# Design review: a nanobody against a DUF1127 domain-containing protein

The target is a DUF1127 domain-containing protein from Gammaproteobacteria.

Target sequence: MDTSLDGEFSYLDLSKKIVGKLKSLIITWKVRAQSRKHLAEMDSRLLKDIGLTEADRSQEIMKPFWAE

Starting nanobody, numbered sequentially rather than by an antibody scheme: QVQLQESGGGLVQPGGSLRLSCAASGRTSNILLMSWFRQAPGKEREFVATAIVALGKAFYADSVQGRFTVSRDNAKNTVYLQMNSLKPEDTAVYYCAIPGALSRSEFELYWGQGTQVTVSS

Predicted structure:
């Protein structure tokens, strides 16, 4: 087994893993923000029909994009 | 365009369990909320559960709280309704629906075909 390349290969792999994690995080934030926007724009009658209160809506849409 | 396909309905004895699936296909990257409704013969369609897909939150009707659970499989773009401790009163056609599927209008639901659940001794 050639171990002389492990350091360089590990370094490149680490860089790719970091970029992948950043992309995944950005996608998570984007989809979360989209969900909260959709909820914020929803007609109150429809909101009630799907079992949510205005308090439920308010609690969710007040959250910053990084919070679950 | 999004298509919803319910499955998993059937006949079960009181106290039994069923798991319903709602599979979404087509342009599915933007499904943000998914709801379950049911309609018994001669009754109005009623709310059962809503999942906020991206947030992992769910809301339930009082009549099913503690017995029914929503879960999802993001890889398959599928939301599940696990129904435990089933009662004859749960007999209905179950529908999944996407609230606010249209970009401008948030007051309409897009409905699936429905799946029959029958609970009888």
């Amino acid at each position: 087994m050639d171990t002389s390349l492990d350091g360089e290969f590990s370094y490149l792999d680490l860089s790719k893993k970091i970029v992948g994690k950043l992309k995944s995080l950005i996608i998570t934030w984007k989809v979360r923000a989209q969900s909260r926007k959709h909820l914020a724009e929803m007609d109150s009658r429809l909101l009630k029909d799907i079992g949510l209160t205005e308090a439920d809506r308010s609690q969710e849409i007040m959250k910053p994009f990084w919070a679950e | 365009q999004v298509q919803l396909q319910e499955s998993g309905g059937g006949l079960v004895q009181p106290g039994g369990s069923l798991r319903l699936s709602c599979a979404a296909s087509g342009r599915t990257s933007n499904i943000l909320l998914m709801s379950w409704f049911r309609q018994a013969p001669g009754k109005e369609r009623e709310f059962v559960a809503t999942a906020i897909v991206a947030l992992g939150k769910a809301f339930y009707a009082d009549s099913v709280q503690g017995r029914f659970t929503v879960s999802r499989d993001n890889a398959k773009n599928t939301v599940y309704l696990q129904m435990n401790s089933l009662k004859p009163e749960d007999t209905a056609v179950y529908y999944c629906a996407i609230p606010g599927a249209l970009s401008r209008s948030e007051f309409e639901l897009y409905w699936g075909q429905g799946t029959q659940v029958t609970v009888s001794s």

All structures and binding outcomes here are computed predictions, not measurements.

## Design 1: A54G/K57R/A101V

In the binder's CDR2, A54 rests on target V31 and K57 forms a salt bridge with target E60. A101 in CDR3 has no stable contact. Compared with the starting design, which remains the incumbent, predicted affinity is about the same.

G54 and R57 only graze the target, the salt bridge goes, and V101 finds no partner. A new hydrogen bond from the binder's V53 backbone to target S35 may help offset the losses.

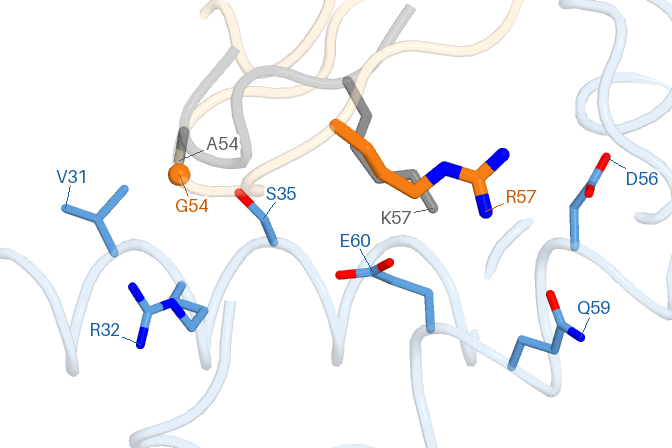
K57R and A54G, with old side chains gray, new ones orange, and target residues including V31 and E60 blue. Dashes in these pictures mark polar contacts in a single prediction; a bond that most other predictions lack is treated as absent in the text.

## Design 2: I52L/P99L/S105G

Binder I52 in CDR2 brushes target L39 and L52. In CDR3, S105 is free, while P99 covers target M42, L46 and I50 and hydrogen-bonds through its backbone to target H38. With these changes, the binder is predicted to rank far below the incumbent.

The complex cannot be modelled reliably. Losing proline's rigid ring may unsettle CDR3, but no single change can be blamed.

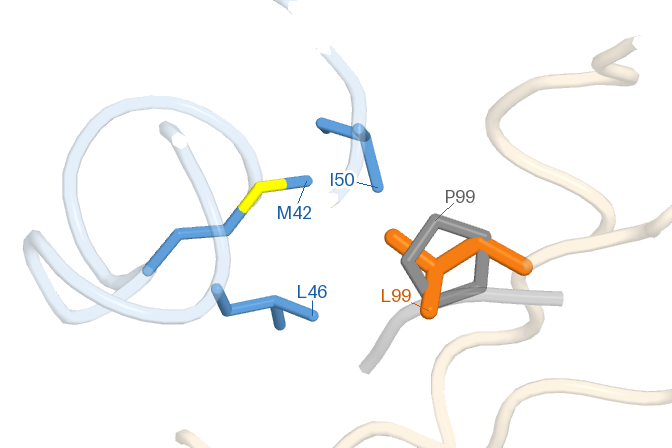
P99L with target M42, L46 and I50.

## Design 3: L33N/S35I/L55F

In the binder's CDR1, L33 lies against target H38 and M42, and S35 just reaches target I50. L55 in CDR2 meets target R32 and E60. The bottom line is much poorer predicted binding.

No dependable binding mode emerges. Asparagine plausibly sacrifices a nonpolar contact, while the two larger side chains may crowd the interface.

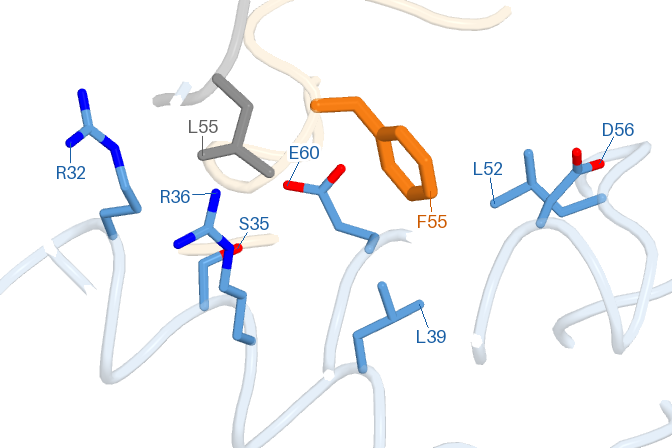
L55F amid target residues including R32, S35, R36 and E60.

## Design 4: S35I/T50W/L55Q

Binder T50 in CDR2 hydrogen-bonds to the backbone of target I50 and contacts target I50 and L52. Binder S35 borders the same isoleucine, and L55 meets target R32 and E60. With these changes, the modelled complex weakens sharply.

The binder's placement becomes uncertain. Tryptophan lacks threonine's hydroxyl and probably needs too much room, although the other changes could contribute.

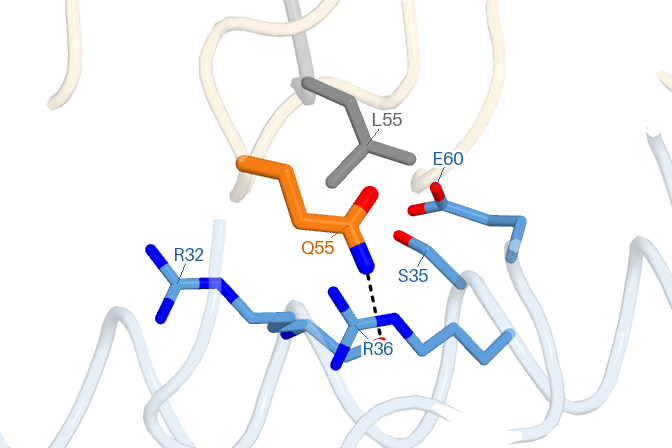
L55Q with target R32, S35, R36 and E60.

## Design 5: I52L/A101V

Binder I52 makes only glancing contact with target L39 and L52, and A101 has no steady partner. Compared with the incumbent, this binder shows a gain in predicted affinity, and both changes carry forward.

Binder L52 brushes target L39, and V101 brushes target H38. The firmer gains are elsewhere: binder L33 reaches target I50, and L55 adds target S35 and R36. The benefit may therefore come from better seating of the loops. Both changes appear earlier without a gain, so their companions seem to matter.

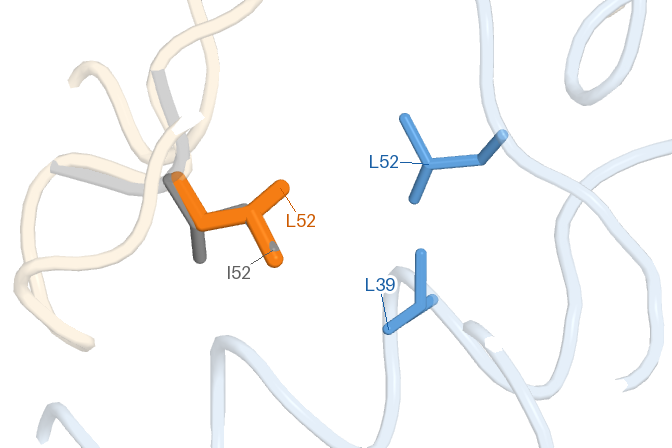
I52L with target L39 and L52.

## Design 6: N30D/P99R

In the new incumbent, N30 in CDR1 skims target Q34, and P99 sits against target H38. With these changes, the binder is expected to rank below the incumbent.

D30 has no stable contact, and R99 lies against target L46. Binder V101 gains a backbone hydrogen bond to target H38, but K57 loses its salt bridge to target E60. That loss in an unchanged loop suggests a wider shift in the fit.

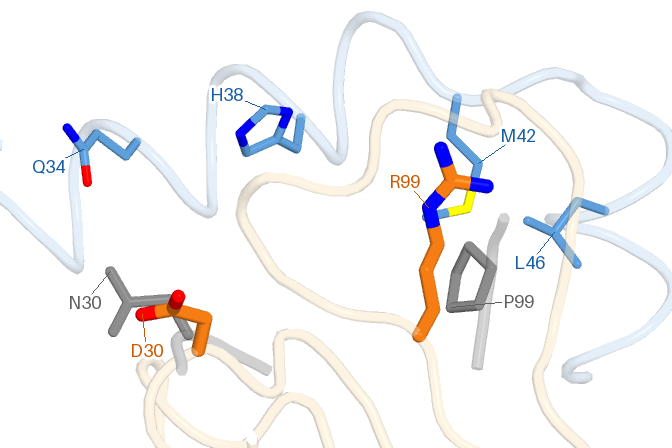
P99R and N30D with target Q34, H38, M42 and L46.

## Design 7: M34V/R104P

Neither M34 in the binder's CDR1 nor R104 in CDR3 holds a steady target contact. The bottom line is that predicted binding is essentially unaffected, and the incumbent stays.

V34 remains out of contact, P104 grazes target E41 and M42, and binder S35 settles against target I50. These positions appear to tolerate the changes, perhaps because neither old side chain anchors the interface.

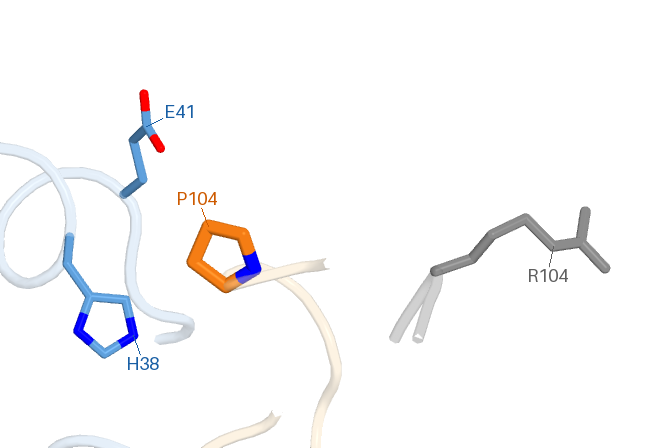
R104P with target H38 and E41, the old binder superposed on the new pose.

## Design 8: A54G/L109K

Binder A54 lightly touches target V31 and S35, while L109 in CDR3 rests on target L46. Owing to this pair of changes, the predicted complex weakens.

G54 stays marginal, K109 has no stable partner, and binder F107 leaves target D43. Gains elsewhere, including a salt bridge from binder R104 to target D49, do not compensate. The likely cost is replacing a hydrophobic leucine pairing with a charged side chain that prefers water.

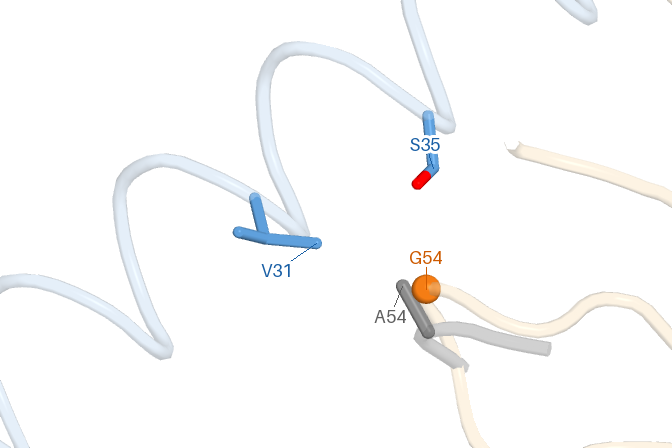
A54G with target V31 and S35.

## Design 9: K57R/P99L/G100R

Binder K57 pairs with target E60 near the like-charged target K63. P99 contacts target H38, and its neighbour G100 is free. Compared with the incumbent, this binder shows a large loss of predicted affinity.

R57 keeps the salt bridge, L99 moves to target M42 and L46, and R100 finds no partner. Binder F107 and L109 lose target D43 and L46, respectively. Replacing a proline and an adjacent glycine, both with unusual backbone preferences, probably reshapes CDR3.

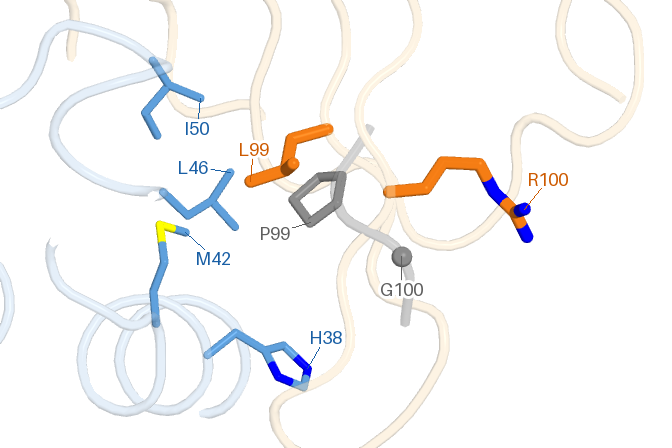
P99L and G100R with target H38, M42, L46 and I50.

## Design 10: R104P/L109K

Binder R104 has no lasting contact, whereas L109 meets target L46. With these changes, the binder is predicted to rank below the incumbent.

Neither new residue engages the target. As in design 8, binder P99 loses target H38 and F107 loses target D43. Since R104P is tolerated in design 7, L109K is the likelier cause.

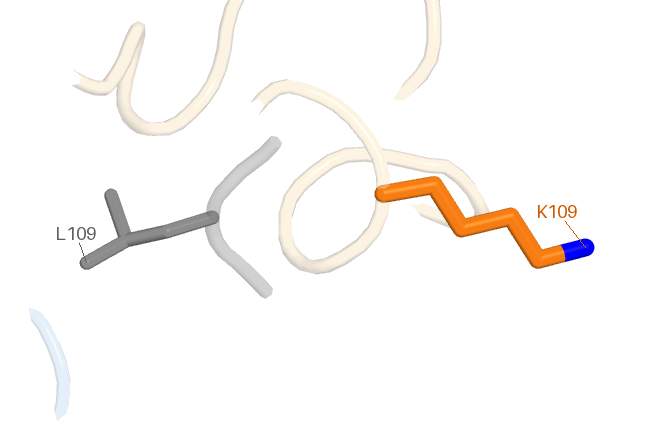
L109K, the old binder superposed on the new pose, with no target residue near enough to draw.

## Design 11: A54G/K57R/L109K

Binder A54 skims target V31 and S35, K57 bridges to target E60, and L109 covers target L46. The bottom line is poorer predicted binding.

G54 and R57 preserve their predecessors' contacts, but K109 disengages. The P99 and F107 contacts vanish again, even though binder L102 picks up target L46. The recurring pattern points to L109K, although it is never tested alone.

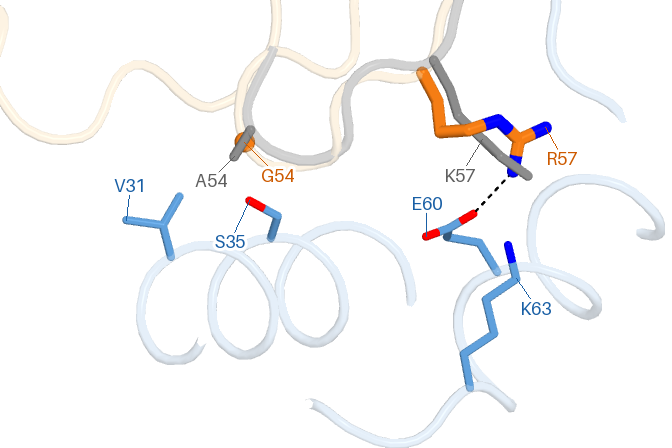
K57R and A54G with target V31, S35, E60 and K63.

## Design 12: F107G/L109V

In the binder's CDR3, F107 lies against target D43 and L109 against target L46. Owing to these changes, the modelled complex weakens greatly.

Neither smaller residue keeps a contact, and binder P99 leaves target H38. Valine is still hydrophobic, so reach may matter as well, but removing the phenylalanine ring could account for much of the loss.

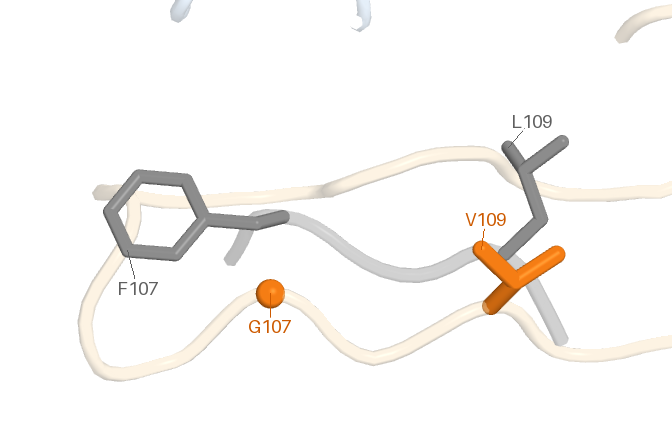
F107G and L109V, the old binder superposed on the new pose, with no target residue in drawing range.

## Design 13: L32F/T50K/L52I

Binder L32 in CDR1 contacts target Q34 and H38, and T50 hydrogen-bonds to the target I50 backbone. Binder L52, which reverts here, brushes target L39. Compared with the incumbent, predicted affinity drops steeply.

There is no trustworthy pose to inspect. A long, charged lysine probably fits badly beside target I50 and L52, though the bulkier F32 and the reversion may add to the damage.

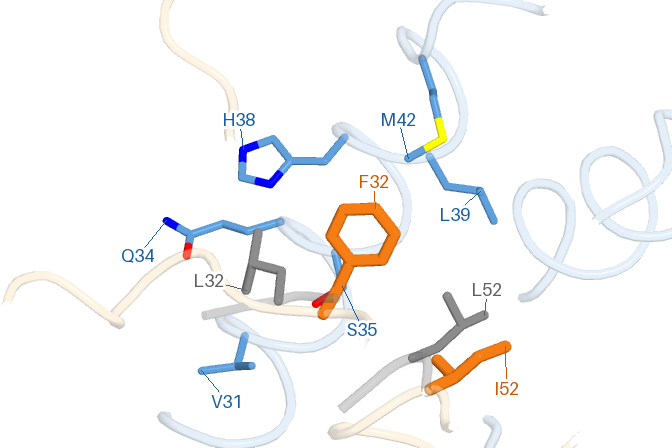
L32F and L52I with target residues including Q34, H38 and L39.

## Design 14: L33N/S35G/A54E

Binder L33 rests on target I50, which binder S35 also grazes, and A54 skims target V31 and S35. With these changes, the binder is expected to rank far below the incumbent.

The prediction settles on no reliable arrangement. L33N recurs from design 3, consistent with a need for nonpolar contact there, but the added flexibility and charge are also suspects.

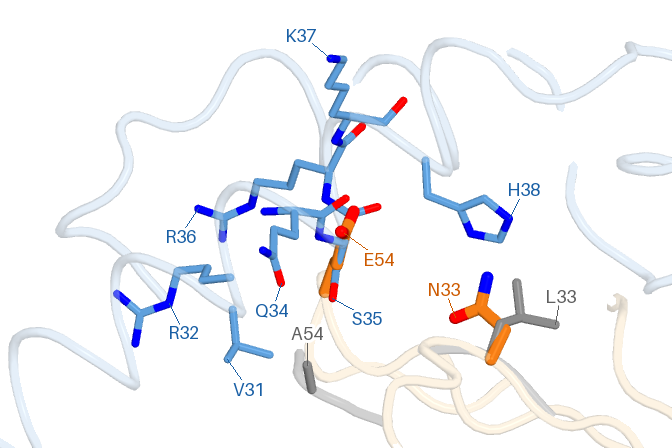
L33N and A54E, the variant superposed on the earlier pose, with target residues including V31, S35 and H38.

## Design 15: L33I/S35K/E108Q

Binder L33 and, more lightly, S35 touch target I50, while E108 in CDR3 just reaches target L46. The bottom line is far poorer predicted binding.

The pose is too uncertain to assign contacts. Lysine may force bulk and charge against target I50, and isoleucine's different branching may spoil the fit at binder position 33.

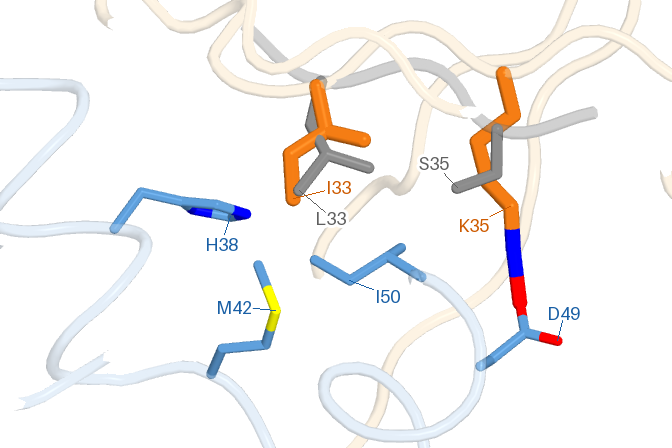
L33I and S35K with target H38, M42, D49 and I50.

## Design 16: L33G/L55R

Binder L33 contacts target I50, and L55 nestles among target R32, S35, R36 and E60. Owing to these changes, the predicted complex weakens severely.

No credible placement results. Glycine removes a hydrophobic side chain, and arginine would bring positive charge beside two target arginines. Either could explain the loss.

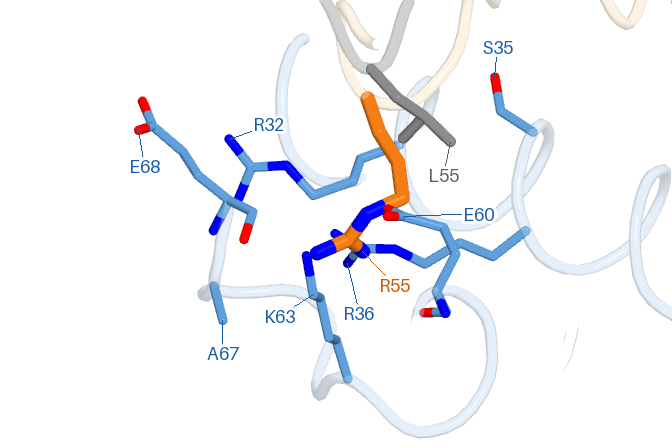
L55R, the variant superposed on the earlier pose, with target residues including R32, R36 and E60.

## Design 17: T50Y/V101G

Binder T50 hydrogen-bonds to the target backbone while touching target I50 and L52, and V101 brushes target H38. Compared with the incumbent, this binder shows a large loss of predicted affinity.

The binding mode is unresolved. Tyrosine joins tryptophan and lysine as large replacements for T50 in designs that fare very poorly. This suggests a tight site, although each comes with other changes.

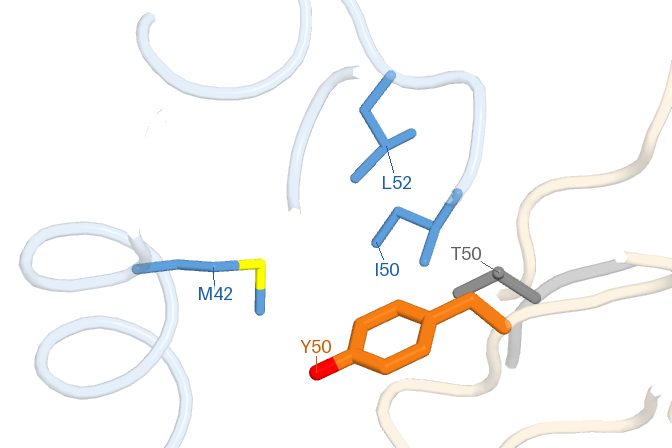
T50Y with target M42, I50 and L52.

## Design 18: A54G/S103G/E106S

Binder A54 skims target V31 and S35. In CDR3, S103 is free and E106 grazes target L46. With these changes, the binder is predicted to rank above the incumbent, and all three carry forward.

G54 remains peripheral, G103 brushes target H38, and S106 forms a backbone-to-backbone hydrogen bond with target D43. A more flexible loop with less negative charge may approach that aspartate more easily. Earlier designs with A54G show no gain, which points toward the CDR3 pair without isolating either change.

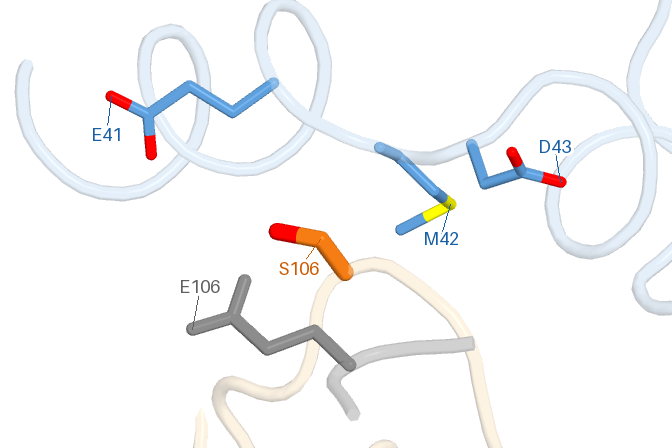
E106S with target E41, M42 and D43.

## Design 19: S106N/L109D

Binder S106 holds the backbone bond to target D43, and L109 now covers target L46 and I50. The bottom line is poorer predicted binding, so the incumbent stays.

Neither replacement keeps a steady contact, and binder framework residue F37 loses target I50. Aspartate probably suits this hydrophobic patch no better than lysine does, though losing the backbone bond may also count.

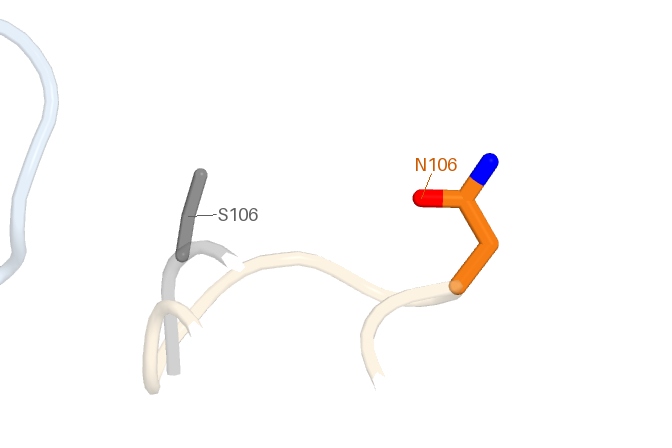
S106N, the old binder superposed on the new pose, with no target residue close enough to show.

## I52L/A54G/A101V/S103G/E106S together

Design 18 is the best overall. It is predicted to bind far better than the starting nanobody, and its interface is modelled with confidence.

Final sequence: QVQLQESGGGLVQPGGSLRLSCAASGRTSNILLMSWFRQAPGKEREFVATALVGLGKAFYADSVQGRFTVSRDNAKNTVYLQMNSLKPEDTAVYYCAIPGVLGRSSFELYWGQGTQVTVSS

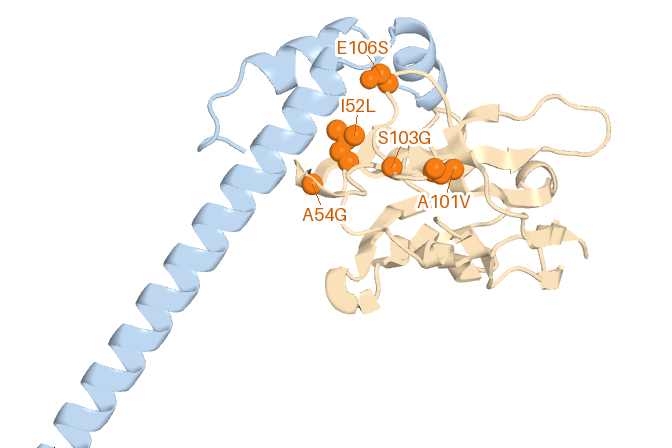
The whole final complex, target pale blue and binder pale orange, with side chains that differ from the start as orange spheres.

## What the predictions favor

The predictions favor nonpolar cover over target L46, I50 and L52, supplied by binder L33, F59 and L109 with framework F37 and F47. Beside that patch they favor small residues: serine at binder position 35 and threonine at 50, which hydrogen-bonds to the target backbone. Binder leucines 32, 52 and 55 line the target helix from R32 to L39, and K57 supplies a positive partner for target E60.

In CDR3, the favored arrangement keeps P99 against target H38 and F107 against target D43. With small residues at binder positions 103 and 106, the loop makes backbone hydrogen bonds from R104 and S105 to target H38, and from S106 to target D43.

The predictions argue against bulk at binder positions 35 and 50, charge at 109, and replacing L33, L55 or P99. Shrinking F107 and L109 together is also disfavored. Every design combines changes, so these preferences remain inferences. The predicted gains come from modest changes at positions with little or no contact, while the main contact residues stay in place.